# Designing a minibinder against an FkbM family methyltransferase

The target was an FkbM family methyltransferase from Ruegeria, possibly just one domain of the protein.

Target sequence: MASQREPYDVEVFGGQKCRLYPSDNWAERRVITGSQFFDLDERQSLANHISQGSGDYVFVDAGANVGLYTLWVRSVAQKLGRNLKALVVEPDPVNKARLGTNLAANQASEVIHCDKALSDKPGEVWFESANLGDRGHAKVAESGDLCVQAIPLLDAIRDAGLTKVDAMKMDIEGQETRVLRAFFEDAPREIWPEVLLIEIKHSDDGLDEVLNKAGYVASFANNTNGVYRLNESTASGGTKE

Starting binder: MKYMADYFPPENRGNEVVVFVYEEDDEEKLPPPHTVPLSLFTNAEGQWVEFEIELEGRRRRARVNLLTRELEIL

Co-folded model of the target and the binder:
């Protein structure tokens, strides 16, 4: 085997500093080898949404992995002169350590980290460490050797001091429907994200039903992700003229 | 089966390119890296770069498209 000297310290997205491990994390591999090959259409949808307003932009990165989407949004907000506030949610010990390094490298004090797992109710969530692959997911189990605290999405947003959400990315490995159902049931409407970017590769029929009932309409989808907009927020929109 | 490649020249490692070869239908699988000479990329006269890889235990000639990252077994 050729010697590989990971990690690599790089700049991505036109100025965001990262320490990346491309051999054991898919997203890190795609970004370091060519950011245009990492969810380009999804990232452009977020950039377009950021461009449609001014002032504060509030982003929630549910399942933040090592923080690459948040740093992308940060790069766009900086370019467009928007004041980013962000919440990143990542409970996995390896991912959250890398996330912390990447945020610190950019002095990203506007980003708040929640290291709890999202759930429909508070409690404890167990993971099996043998199921924690280098692909950046954790599988929820009834027992295991890793235990983290669980938090409802609304509580995580409120604990971060956020009173609105402009966009949310959600990739929490099959928990999306459960978390979103509880959120739409309990959360006041002004906290509902205007834009949802959701990993749908393994979604079930419940996700579409929850989104449609809440009034979200798909504006883009591919085999992996869907981008959804809240109709009432879009109709009232604060777009630049 | 359609193959793809992710690659980059590591900073401060002068004359190498790290290449990951994967199947388009299984892009989340984490293949081991290959290391090839940087000169194959800098001397390219078109959109394709040729190199050797080990695929399923066999040495194969391959080429990658610099615009699409599609990899063809030759």
């Amino acid at each position: 085997m050729a010697s590989q000297r990971e990690p690599y310290d790089v700049e991505v997205f036109g100025g965001q500093k990262c320490r990346l491990y491309p051999s054991d994390n898919w997203a890190e591999r795609r970004v370091i080898t060519g950011s245009q090959f990492f969810d380009l259409d999804e990232r452009q949808s977020l950039a377009n949404h950021i461009s449609q307003g001014s002032g504060d932009y509030v982003f929630v990165d549910a399942g933040a992995n090592v923080g690459l989407y948040t740093l992308w949004v940060r790069s766009v907000a900086q370019k467009l002169g928007r004041n980013l506030k962000a919440l990143v949610v990542e409970p996995d010990p390896v991912n959250k350590a890398r996330l912390g390094t990447n945020l610190a490298a950019n002095q990203a004090s506007e980003v708040i980290h929640c290291d709890k797992a999202l759930s429909d109710k508070p409690g404890e969530v167990w993971f099996e460490s043998a199921n924690l692959g280098d692909r950046g997911h954790a599988k929820v189990a009834e027992s295991g050797d890793l235990c983290v605290q669980a938090i409802p999405l609304l509580d995580a947003i409120r604990d971060a001091g956020l009173t609105k959400v402009d966009a949310m990315k959600m990739d929490i490995e099959g928990q999306e429907t459960r978390v979103l159902r509880a959120f739409f049931e309990d959360a006041p409407r002004e906290i509902w994200p205007e834009v949802l970017l959701i990993e749908i590769k393994h979604s079930d029929d419940g996700l579409d039903e929850v989104l449609n009932k809440a009034g979200y309409v798909a504006s883009f989808a591919n085999n992996t992700n869907g981008v959804y907009r809240l109709n009432e927020s879009t109709a009232s929109g604060g777009t630049k003229e | 089966m359609k193959y793809m490649a992710d690659y980059f020249p590591p900073e401060n490692r002068g004359n190498e390119v790290v290449v990951f070869v994967y199947e388009e239908d299984d892009e989340e699988k984490l293949p081991p890296p290959h290391t090839v000479p940087l000169s194959l990329f800098t001397n390219a006269e078109g959109q394709w770069v040729e190199f050797e890889i080990e695929l399923e235990g066999r040495r194969r000639r391959a080429r990658v498209n610099l615009l699409t990252r599609e990899l063809e077994i030759l």

All structures and binding effects described here came from a structure prediction model, and none were measured in a laboratory.

## 1. P32I

The first mutant replaced P32, a binder loop residue with no steady target contact, with isoleucine. Our model estimated that P32I greatly diminished binding, and the starting design stayed on as the current lead.

The mutant had no reliable placement on the target. Contacts don't explain this, though proline's rigid ring may have held the loop in shape.

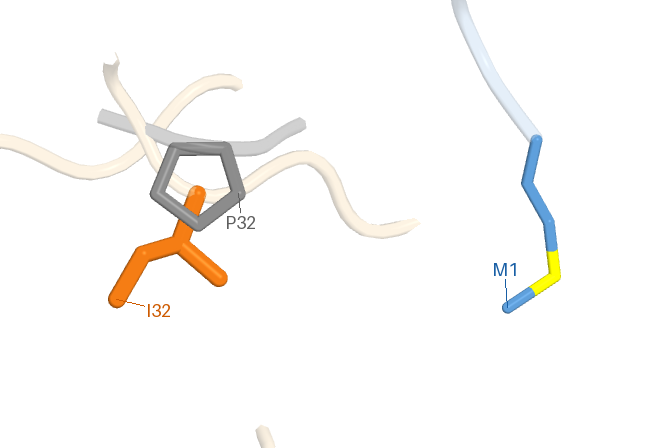
P32I near target M1, with the old side chain in gray, the new one in orange and target residues in blue. Throughout, dashed lines are the polar contacts of just the one model drawn; the text counts only contacts that most of the models share.

## 2. F8L

On the binder's first strand, F8 nestled against target Y8, P22, I32 and T33. For F8L, the model expected binding to fall sharply, so phenylalanine stayed.

No convincing complex emerged. Leucine is hydrophobic too, but smaller and branched, and it probably could not cover this patch as a flat ring did.

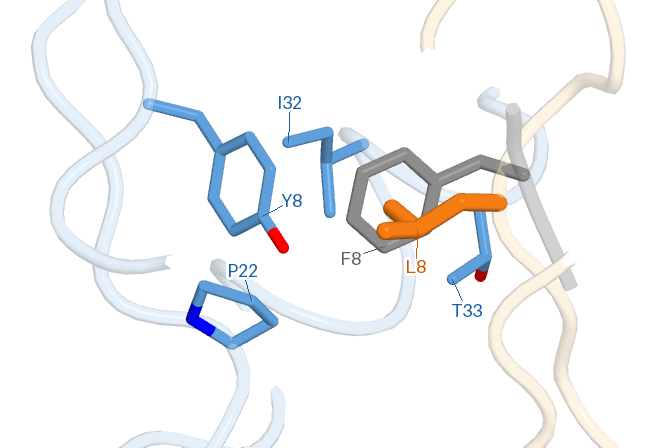
F8L with target Y8, P22, I32 and T33.

## 3. R13H

Binder loop residue R13 lay against target R5 and Y8 and hydrogen-bonded to the R5 backbone, despite the two arginines' like charges. Predicted binding with R13H worsened greatly, and the substitution was dropped.

The model could not place this mutant with confidence. Histidine should ease the repulsion, but it may have been too short to keep arginine's contacts.

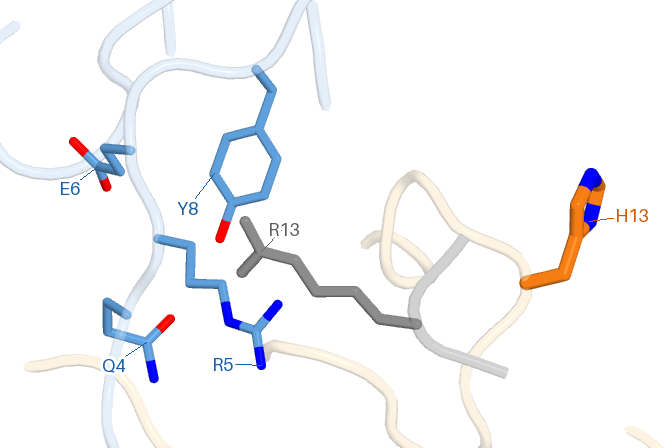
R13H, laid onto the earlier design's pose, with target Q4, R5, E6 and Y8.

## 4. V18S

V18, on the binder's second strand, only grazed target Y8. With V18S, the complex was predicted to form far less readily, leaving the current lead unchanged.

The binding pose became uncertain, which so slight a contact hardly explains. Valine favors strands more than serine does, so it may have been supporting the binder's own fold.

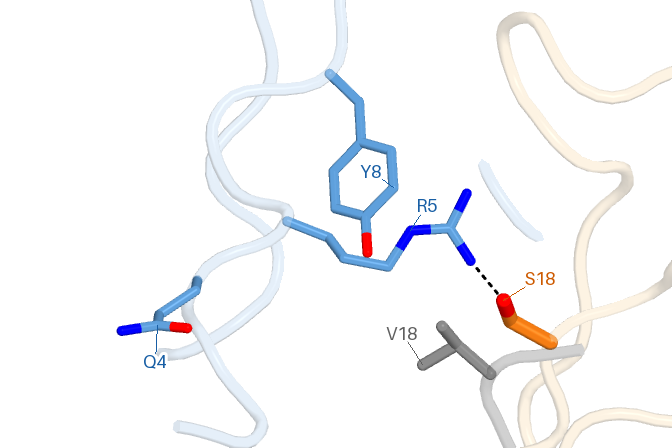
V18S with target Q4, R5 and Y8.

## 5. L30T

Binder L30 reached from a loop to rest against target D24, N25, W26 and D134. The modelled outcome of L30T for target engagement was a loss, and leucine was retained.

T30 instead touched target S23 and G133 and hydrogen-bonded to their backbones. The binder shifted, gaining contacts through its Y7 and E27, while its D6 and F8 lost touch with target T33. The new polar bonds apparently did not repay the packing given up.

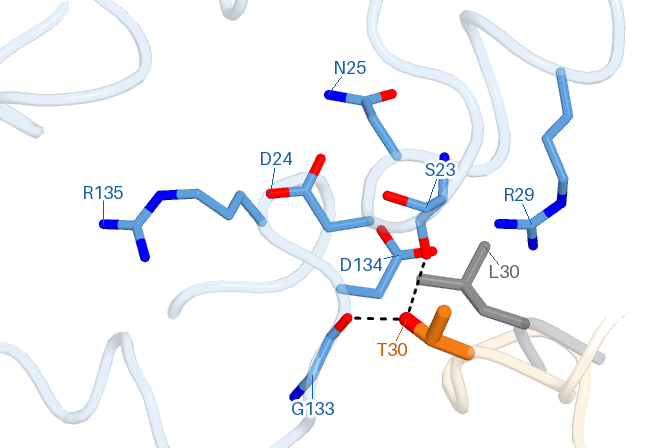
L30T with target S23, D24, N25, R29, G133, D134 and R135.

## 6. F8W

This mutant put tryptophan in place of binder F8, the ring seated on target Y8, P22, I32 and T33. Our model estimated that F8W severely diminished binding, and it was set aside.

W8 hydrogen-bonded to target Y8 and touched Y8, P22, R29 and I32, but no longer T33. The pose moved, separating binder P10 from target Y8 and binder F20 from target P22. With leucine also faring poorly, the site seemed to need a ring of about phenylalanine's size.

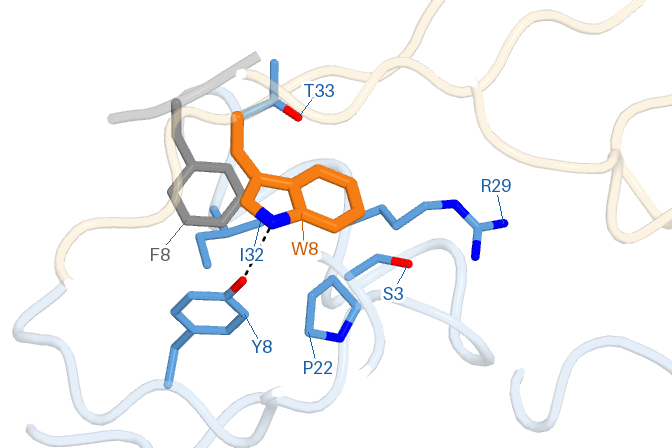
F8W with target S3, Y8, P22, R29, I32 and T33.

## 7. D6F

D6, on the binder's first strand, formed salt bridges with target R29 and R30 and leaned on R29 and T33. For D6F, the model expected binding to drop steeply, so the current lead stood.

No dependable pose was found. A bulky, neutral ring cannot form salt bridges, and it probably left both target arginines short of a partner.

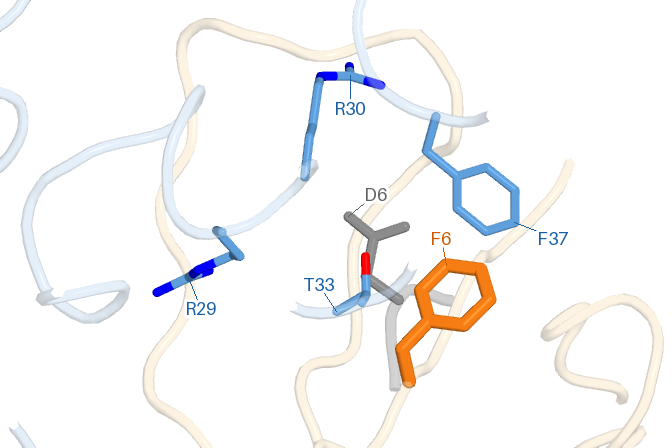
D6F with target R29, R30, T33 and F37.

## 8. D6N

Asparagine came next at binder D6, keeping the shape but removing the charge that paired with target R29 and R30. Predicted binding with D6N was much worse, and aspartate stayed.

N6 hydrogen-bonded to the backbone of target I32, with neither salt bridge. The binder moved, pulling its F8 off target Y8 and T33. Together, the two D6 mutants suggested that the negative charge itself mattered.

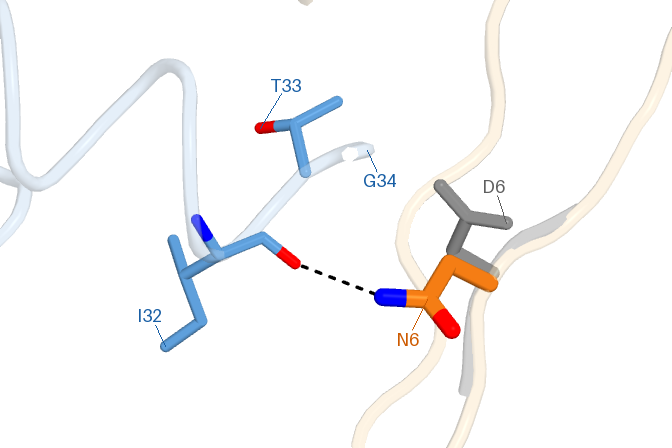
D6N, with the old binder laid onto the new pose, beside target I32, T33 and G34.

## 9. K29L

Binder loop residue K29 used its backbone to hydrogen-bond with target R29. With K29L, the complex was expected to form less readily, so this substitution was not kept.

L29 pressed against target S23 and R29, and the pose shifted. Binder E27 lost its bonds to target W26 and R30 and ended up near the similarly charged target D134. Leucine's new packing may have drawn the loop away from a better arrangement.

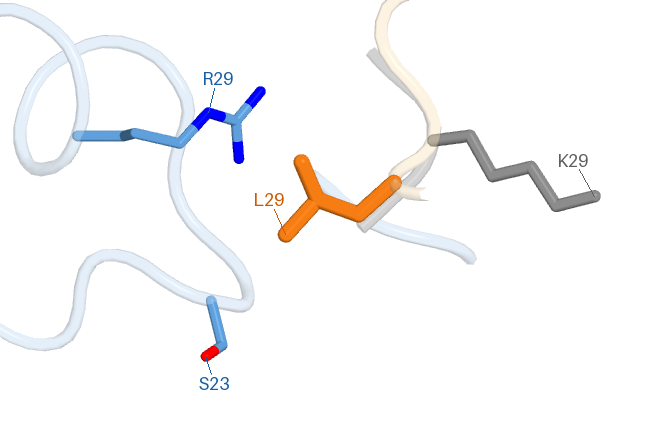
K29L, with the old binder laid onto the new pose, beside target S23 and R29.

## 10. E28W

In the same binder loop, E28 lay against target W26 and made a salt bridge with target K201. The computed outcome of E28W was a large loss of engagement, and glutamate remained.

The model settled on no clear binding arrangement. Tryptophan gave up the charge pairing, and its bulk may also have crowded the site.

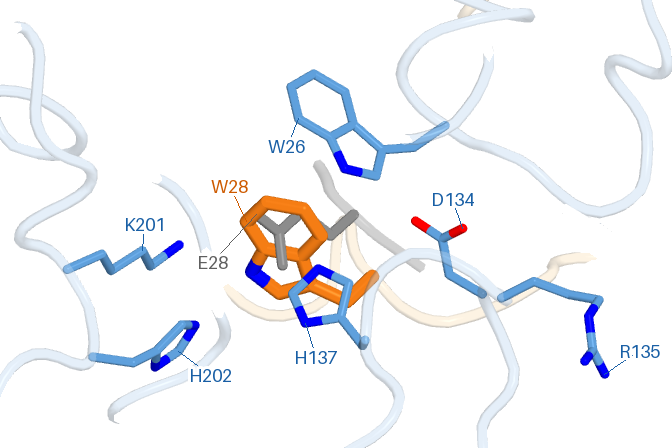
E28W with target W26, D134, R135, H137, K201 and H202.

## 11. R69L

R69, on the binder's sixth strand, rested on target F37 and hydrogen-bonded to the backbone of target T33. Our model estimated that R69L strongly diminished binding, so the starting design was still the current lead.

This mutant also lacked a trustworthy pose. Leucine has neither arginine's reach nor its flat, charged tip, either of which might have helped against the target's aromatic ring.

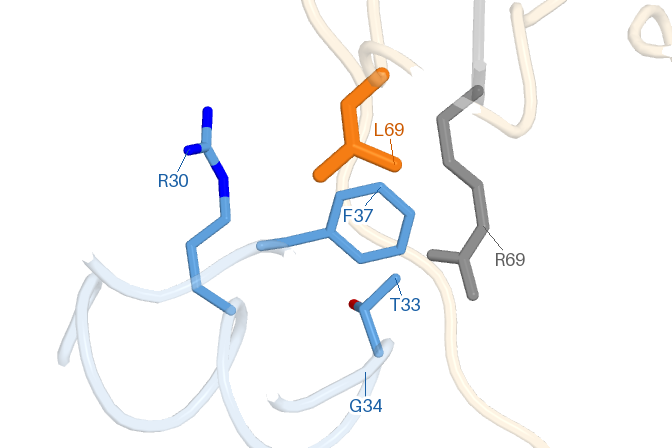
R69L with target R30, T33, G34 and F37.

## 12. E11P

Binder loop residue E11 made only glancing contact with target D9. For E11P, the model expected binding to rise, and this mutant became the current lead.

P11 tucked against target Y8 and V10, and binder P33 picked up a contact with target S3. Proline likely offered a compact nonpolar surface while stiffening the loop and removing an acid near target D9. Binder R69 lost its hydrogen bond to target T33, suggesting that this bond was dispensable.

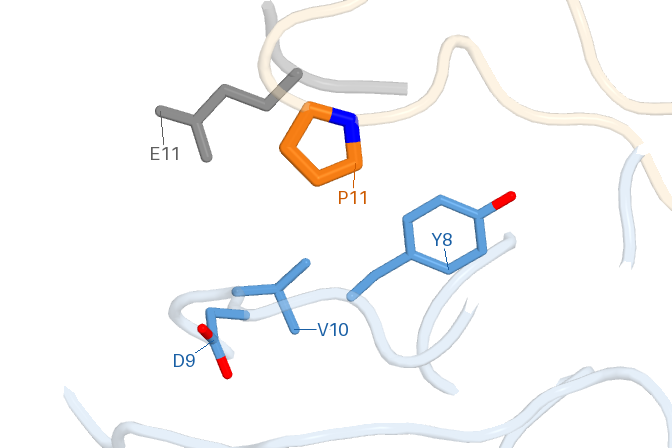
E11P with target Y8, D9 and V10.

## 13. P10D

With E11P in place, the neighboring binder residue P10, which sat against target Y8, became aspartate. Predicted binding with P10D improved, and the current lead now carried both substitutions.

D10 formed a salt bridge with target R5, and binder T35 also came to rest on that arginine. Binder F8 lost contact with target P22, as did binder P33 with target A2 and S3. The charge pairing apparently outweighed those losses, perhaps helped by P11 already covering target Y8.

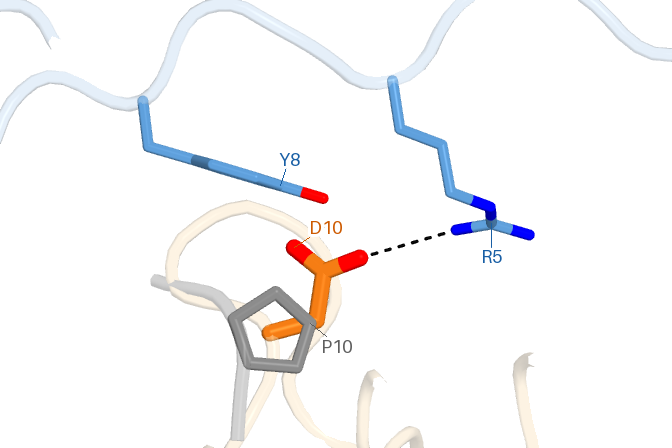
P10D with target R5 and Y8.

## 14. P33V

In the current lead, binder loop residue P33 just brushed target S23. With P33V, the complex was predicted to form less readily, so proline was kept.

V33 touched target S23 just as lightly. Elsewhere, binder D10 and P31 gained contacts with target Y8 and R29 respectively, but binder L30 came away from target W26. The cost was probably indirect, arising from a change in loop shape.

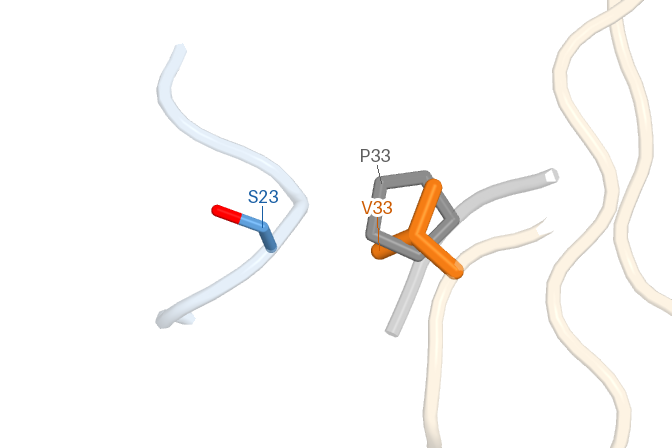
P33V with target S23.

## 15. F8L

F8L was tried again, now alongside P10D and E11P, where binder F8 contacted target Y8, I32 and T33. The predicted outcome for target engagement was a large loss, and the current lead was unchanged.

L8 kept its contacts with target I32 and T33 but not Y8. Binder P11 slipped off target V10, and binder E28 lost its salt bridge with target K201. As before, leucine seemed too small to span the patch.

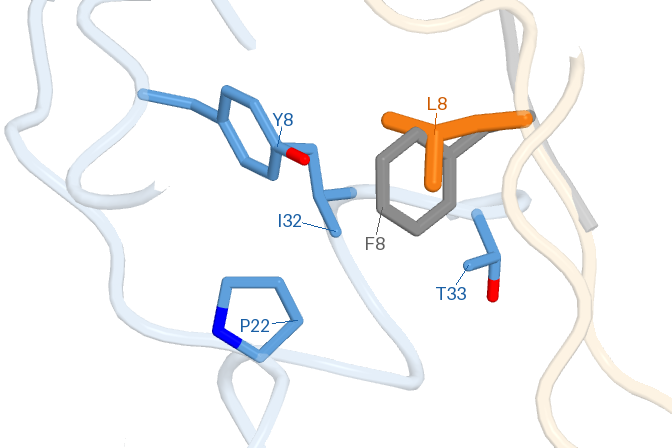
F8L with target Y8, P22, I32 and T33.

## What this target wants from a binder

The best design overall combined P10D and E11P. It was predicted to bind far better than the starting design, with a confidently modelled interface.

Final binder: MKYMADYFPDPNRGNEVVVFVYEEDDEEKLPPPHTVPLSLFTNAEGQWVEFEIELEGRRRRARVNLLTRELEIL

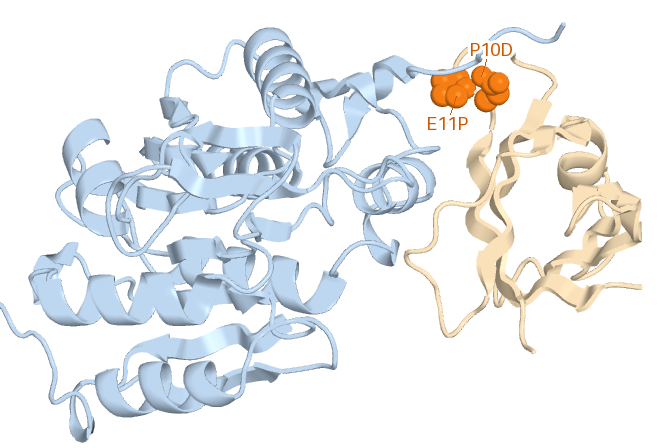
The final complex, with the target in pale blue, the binder in pale orange and side chains that differ from the start as orange spheres.

The predictions favored acidic residues facing the target's positive charges: binder D6 against target R29 and R30, binder D10 against target R5, and binder E28 against target K201. Binder E16 also paired with target R5 in the final model, although that position was never varied.

They also favored nonpolar side chains of the appropriate size: phenylalanine at binder position 8 for target Y8, I32 and T33, proline at 11 for target Y8 and V10, and leucine at 30 beside target W26. Binder F20 and Y22, both untested, added packing around target P22 and a hydrogen bond to target R30, respectively. Long, basic side chains were preferred at binder positions 13, 29 and 69, though each was compared with only one alternative.

The changes to avoid, by these predictions, were neutralizing binder D6, shrinking or enlarging F8, and trading charged interface residues for hydrophobic ones. Binder V18, P32 and P33 were also best left alone, since even with little or no target contact they may have held the binding surface in shape.